# Reading a minibinder interface on protocadherin gamma-C4

A methionine projected from a strand of the target, a cadherin domain of human protocadherin gamma-C4, and the first helix of a 64-residue minibinder lay across it.

Target sequence: QIRYPVPEESQEGTFVGNVAQDFLLDTDSLSARRLQVAGEVNQRHFRVDLDSGALLIKNPIDREALCGLSASCIVPLEFVTEGPLEMYRAEVEIVDVNDHAPRF

Starting binder: SESPEERARRFSKIYISFLRNGRTEIAQSEEARDYIREIRENAKSGEIRRLAEEAQRLYREVLQ

This is the structural model for those sequences.
């Protein structure tokens, strides 16, 4: 299970992770295979750079608006490619900006 | 690992979600339409069959 931690309110263009690398996809084929991320909410906040396979922030995420007062904010992401048709799954954990581990 | 039935349900739901939210480019994929048809034809549960039927209804509307 792949999970990417992301600070809330991260600016547009912030690198989240390389989904092509993590899914073992050939980056030269991403555009031809039309790699897409599913869901309107996820597409509002995330985009995939088809030249590199990077998952990037598209719009800053307000953790409270998305997850309310929950102790954790985990957003499931689904990805689809064609030729051949495949689905991939990852999660993004939205971390509170002023929240950090109680240790070093 | 994901069973074929779990995969069929998940794909059908993802496909429907794309189309309901205005992301219609997946309707242009012959491969995705063929898989939806296969799911409907081989569905072992009423839930999966109804999902595939809804997926077909939606993509046919887009292709018009």

All structures and outcomes here came from computation, and none was measured in an assay.

That methionine was target M87. Binder helix 1 continued past it toward target V80 and A38, the short helix 2 lay near target R34, and helix 3 met the target loop running from E82 to L85. Each candidate carried one substitution in the template, meaning the best design up to that point.

## Around the target's M87 and E82

The first candidate was I14W, at a helix 1 isoleucine that rested against target E78 and M87. The binder bearing it was predicted to underperform the template by a wide margin. It had no reliable bound pose, so the tryptophan's contacts were unknown. The indole may have been too large to fit between the helix and the target's strands.

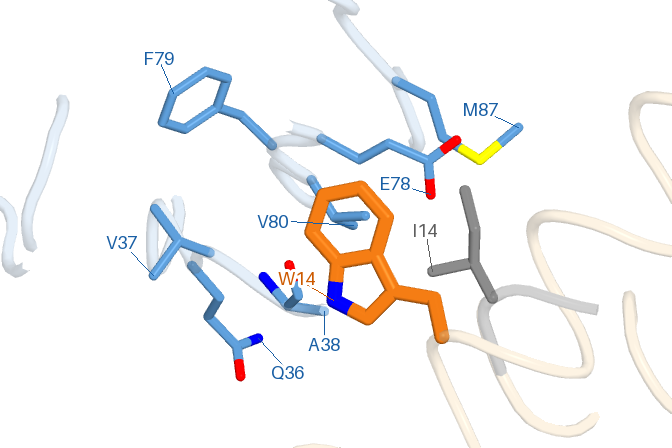
I14W near target A38, E78, V80 and M87, with the old side chain in gray, the new one in orange and target residues in blue. Throughout, dashed lines are the polar contacts of just the one model drawn; the text counts only contacts that most of the models share.

F11W changed the phenylalanine one turn earlier, which touched target L85 and M87. When it was introduced, predicted binding weakened. The complex could not be modelled with confidence. Since tryptophan is also aromatic, the size or shape of the ring probably mattered here.

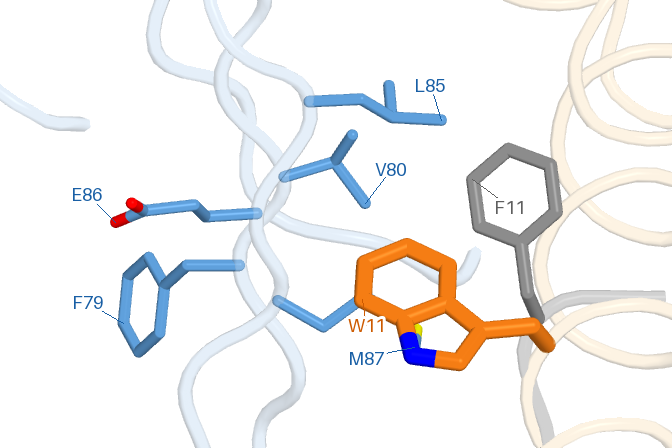
F11W laid onto the template's pose, near target V80, L85 and M87.

R10M replaced a helix 1 arginine that leaned on target M87. Against the template, the computed result was far worse. No dependable placement emerged. Methionine kept a long, flexible chain but gave up the charged tip, which suggested that the arginine supplied more than nonpolar contact.

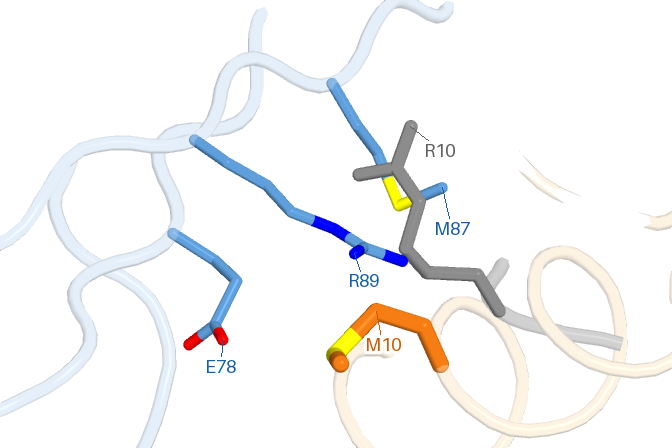
R10M with target E78, M87 and R89.

S29Y fell in the binder loop between helices 2 and 3, where serine hydrogen-bonded to target E82. The resulting candidate was predicted to be a much looser binder than the template. Its pose was uncertain. Tyrosine holds its hydroxyl much farther from the backbone, so it may have missed that bond while crowding the loop.

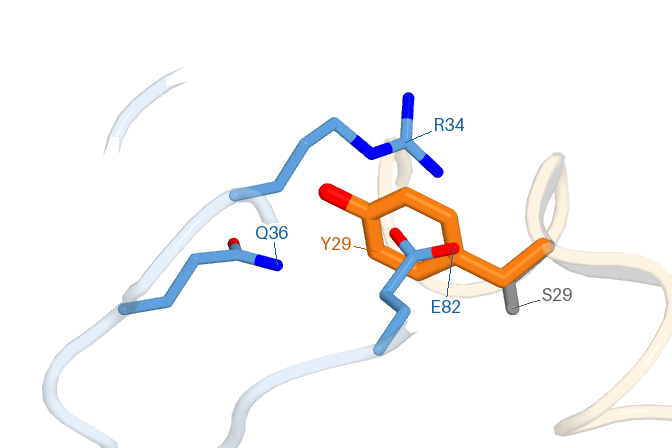
S29Y superimposed on the template's pose, with target R34, Q36 and E82.

R10Y put an aromatic ring in place of the arginine beside target M87. Taken on its own, it appeared to disfavor modelled binding strongly. The prediction settled on no clear arrangement. Rings often pack well against methionine, but this one apparently could not replace arginine's charge or flexibility.

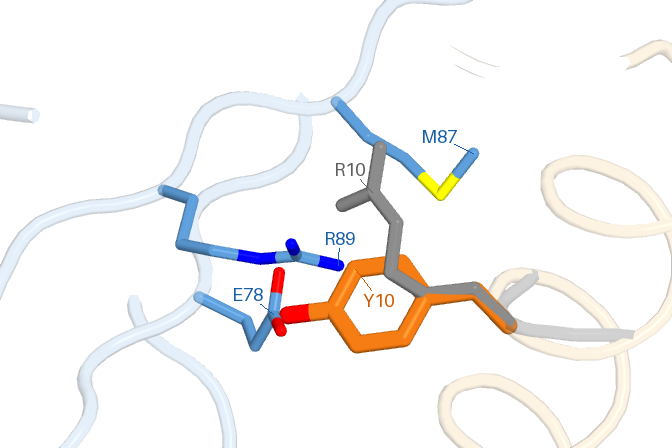
R10Y overlaid on the template's pose, beside target E78, M87 and R89.

F11N exchanged the ring that contacted target L85 and M87 for a small amide. Following this substitution, the binder was expected to hold the target far more weakly. There was no trustworthy pose to inspect, but a short polar side chain would plausibly cover those hydrophobic residues poorly.

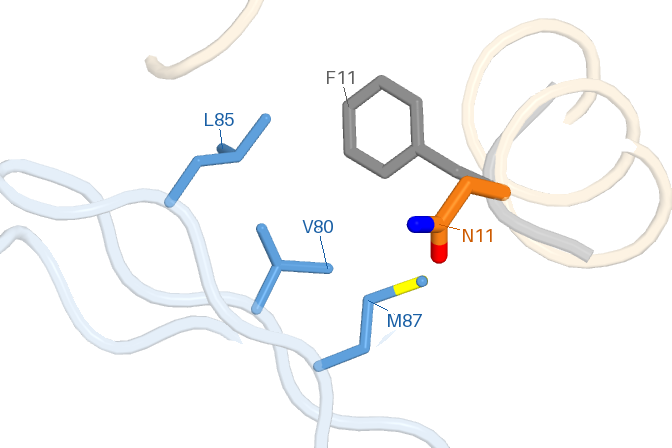
F11N placed on the template's pose, with target V80, L85 and M87.

R10I gave the arginine's place against target M87 to a branched hydrophobic residue. This candidate fell far short of the template in the prediction. Its position on the target was unresolved. Like methionine and tyrosine, isoleucine lacked the positive charge, a possible common cause. The starting design remained the template.

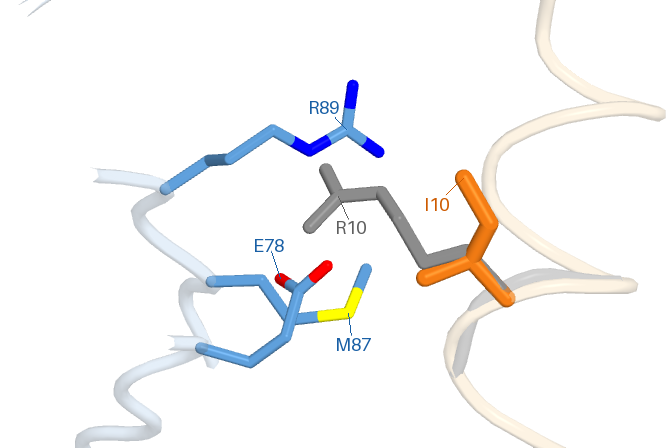
R10I laid onto the template's pose, near target E78, M87 and R89.

## Helix 2 and the loop leading into it

I26F changed a helix 2 isoleucine that had no consistent contact with the target. With phenylalanine introduced, predicted binding improved greatly, and this candidate became the template. The ring lay against target V80, E82 and L85, apparently covering surface that isoleucine could not reach.

Other contacts shifted too. Binder I14 gained packing against target A38 and V80, and binder R23 gained a hydrogen bond to target Q36. Binder F18 left target V37, while hydrogen bonds from the binder's E25 backbone to target R34 and from binder S29 to target E82 disappeared. A more continuous hydrophobic patch probably outweighed those losses.

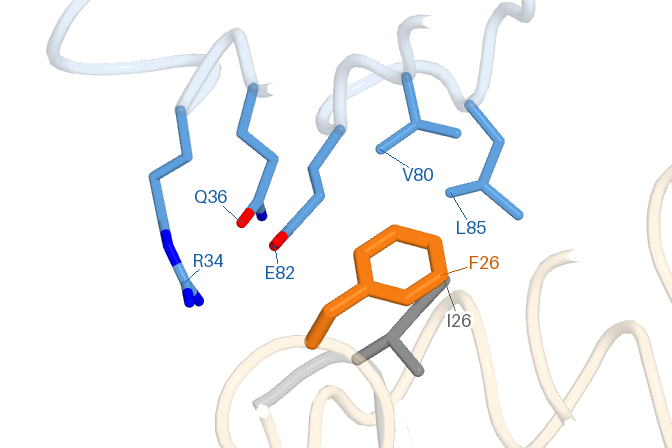
I26F among target R34, Q36, V80, E82 and L85.

R23Y altered the loop after helix 1, where arginine hydrogen-bonded to target Q36 and rested on target Q43. Compared with the I26F template, it was computed to be far worse. No credible pose was available. The rigid ring may have fitted poorly beside the glutamines, though there were no contacts to confirm that.

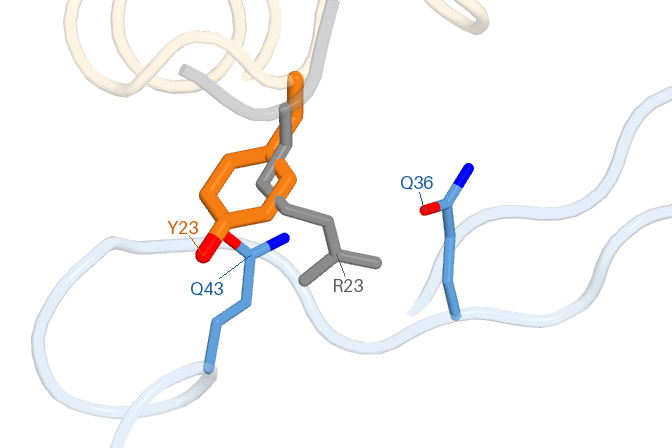
R23Y beside target Q36 and Q43.

F26Q replaced the ring lying on target V80, E82 and L85 with a polar side chain. The result was a far looser binder than the template, as modelled. It could not be placed reliably. Together with the earlier isoleucine, this suggested that position 26 needed both reach and a broad nonpolar face.

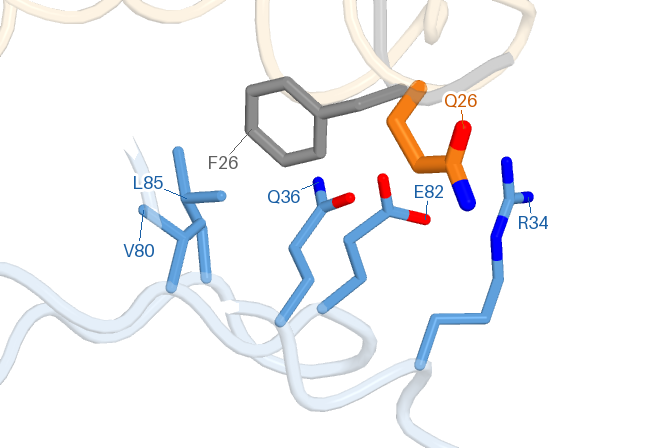
F26Q with target R34, Q36, V80, E82 and L85.

R23P put proline in place of the loop arginine that contacted target Q36 and Q43. By itself, it appeared to favor predicted binding, and the template became R23P/I26F. Proline only grazed those glutamines, but the backbone of neighboring binder G22 now hydrogen-bonded to target Q43. Proline restricts backbone rotation, so it may have held the loop in a shape suited to that bond, something neither arginine nor tyrosine would enforce.

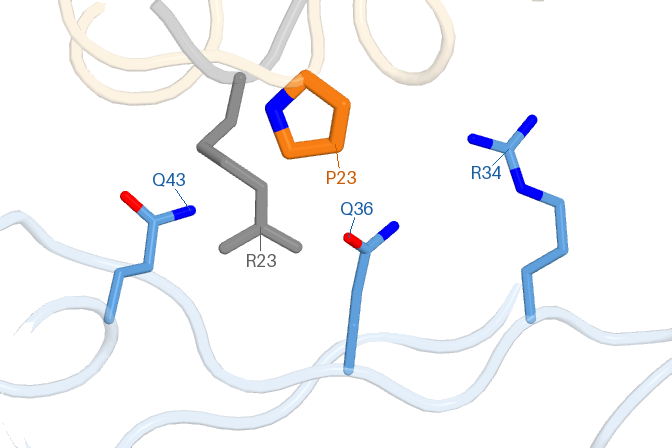
R23P near target R34, Q36 and Q43.

## Along the target from L85 to R89

A32V enlarged a helix 3 alanine that only brushed target L85. Following the change, modelled binding was much weaker than for the R23P/I26F template. Valine did pack against L85, and binder S29 regained its bond to target E82. However, binder E31 sat close to the similarly negative E82, and binder G22 lost its bond to target Q43. The extra bulk probably shifted how the binder sat.

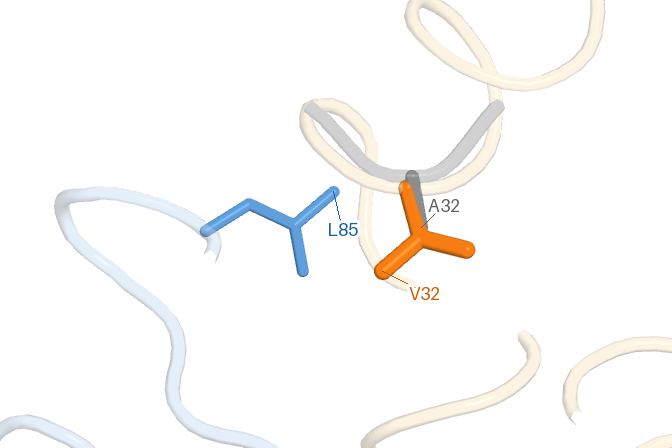
A32V beside target L85.

F11V shortened the helix 1 side chain that spanned target L85 and M87. The binder bearing it trailed the template badly in the prediction. Its bound geometry was unclear. Valine kept the hydrophobic character but likely lacked the reach. With tryptophan and asparagine also disfavored, phenylalanine seemed a close fit for the space.

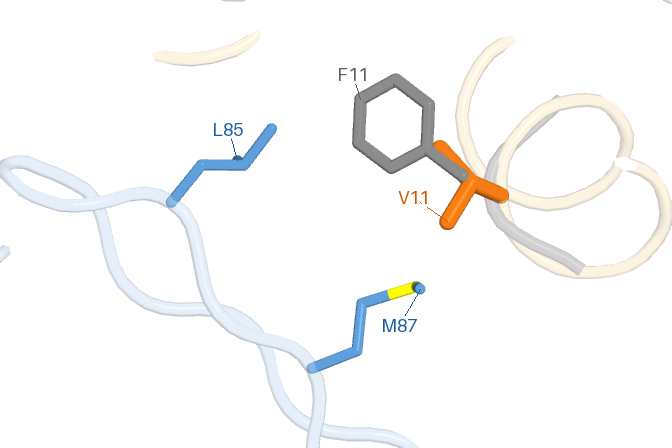
F11V overlaid on the template's pose, with target L85 and M87.

E2L changed a glutamate near the binder's N terminus that scarcely reached target R89. Once leucine was introduced, expected binding weakened sharply. No convincing pose remained. A longer-range attraction to R89 may have been lost, but the faint original contact did not explain so large an effect.

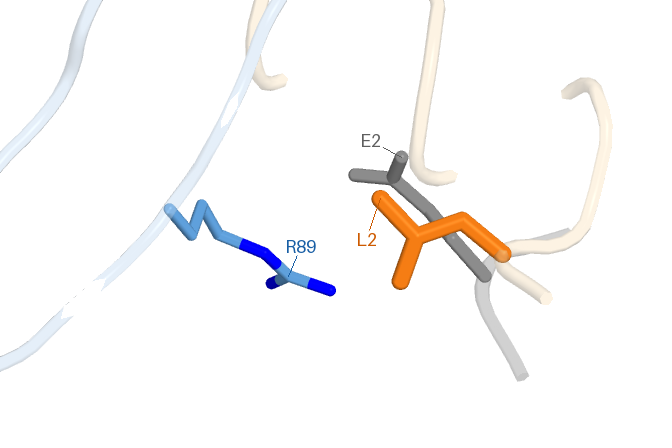
E2L superimposed on the template's pose, near target R89.

## Opposite the target's R34

E25D shortened a helix 2 glutamate that made only glancing contact with target R34. Set against the template, the computed outcome was far worse. Aspartate nevertheless packed against R34 and formed a salt bridge with it. As with A32V, binder S29 bonded to target E82, binder E31 approached that same acid, and the bond from binder G22 to target Q43 vanished. Pairing through a shorter side chain may have pulled the binder into a less favorable position.

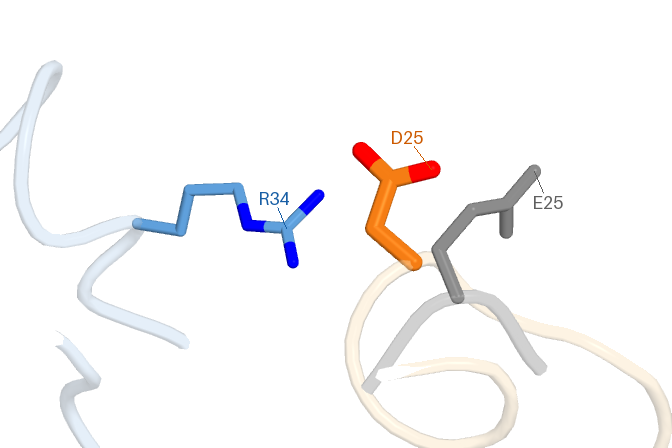
E25D beside target R34.

E25R reversed the charge of that glutamate at the edge of target R34. The resulting binder was predicted to be much looser than the template. The new arginine sat near the positive R34, binder I14 lost contact with target A38, and binder G22 again lost target Q43. Repulsion probably contributed, and both substitutions at position 25 seemed to disturb the preceding loop's contact.

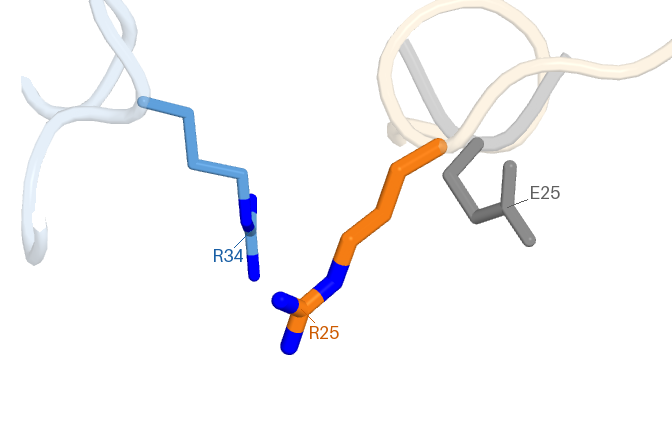
E25R with target R34.

## The contact face of helix 1

F18Y added a hydroxyl to the ring that rested on target Q36, A38 and V80. Taken alone, it appeared strongly unfavorable for computed binding. Tyrosine kept those contacts, reached target Q43 and hydrogen-bonded to the backbone of target V37, while binder I14 lost its packing on target E78. The cost of stripping water from the hydroxyl, or a small displacement of the helix, may have exceeded the gain, but the contacts alone did not settle it.

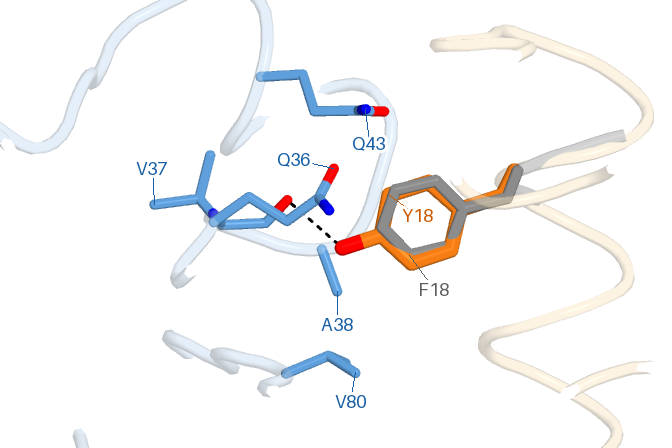
F18Y among target Q36, V37, A38, Q43 and V80.

R10Q replaced an arginine that, in this template, lay against target E78, M87 and R89, forming a salt bridge with E78 despite the nearby positive charge of R89. Following the substitution, the binder was predicted to bind far more weakly. Its pose could not be trusted. Glutamine, methionine, tyrosine and isoleucine differed widely in shape and polarity, but all were neutral, which pointed to attraction to E78 as a likely part of arginine's role.

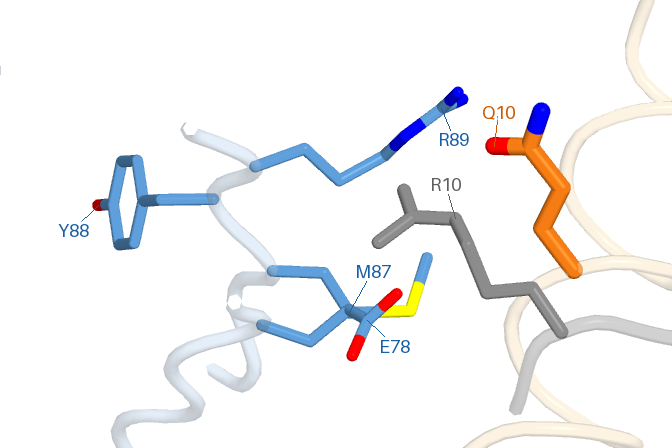
R10Q near target E78, M87, Y88 and R89.

## What this surface asked of a binder

The best design was R23P/I26F, predicted to bind far better than the starting binder.

Final binder: SESPEERARRFSKIYISFLRNGPTEFAQSEEARDYIREIRENAKSGEIRRLAEEAQRLYREVLQ

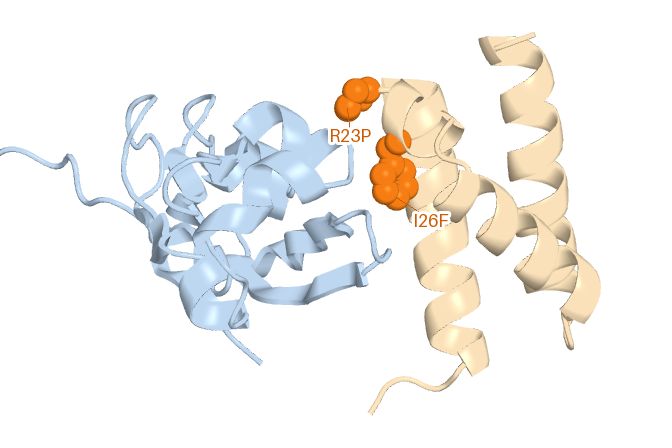
The whole final complex, with the target in pale blue, the binder in pale orange and the substituted side chains P23 and F26 as orange spheres.

The predictions favored closely fitted hydrophobic cover over target A38, V80, L85 and M87. Binder F11, I14, F18 and F26 supplied it, with the ring at position 26 bringing the largest gain. Phenylalanine was preferred to every alternative tried at 11, 18 and 26, and isoleucine to tryptophan at 14.

Around that patch, they favored a long positive side chain at binder position 10, facing target E78, and proline at 23, which accompanied a bond from the binder's G22 backbone to target Q43. Glutamate was best retained at binder positions 2 and 25, and small residues at 29 and 32. Binder E31 also bonded to the backbone of target G83 and L85, binder Y35 touched L85, and binder N21 touched target E40, although those positions were never varied.

The changes to avoid, by these predictions, were enlarging side chains that already fitted, shrinking the central rings or making them polar, neutralizing binder R10, and placing a positive charge opposite target R34. A new local contact was not enough: A32V, E25D and F18Y each made one, lost a contact elsewhere, and were predicted to bind much more weakly.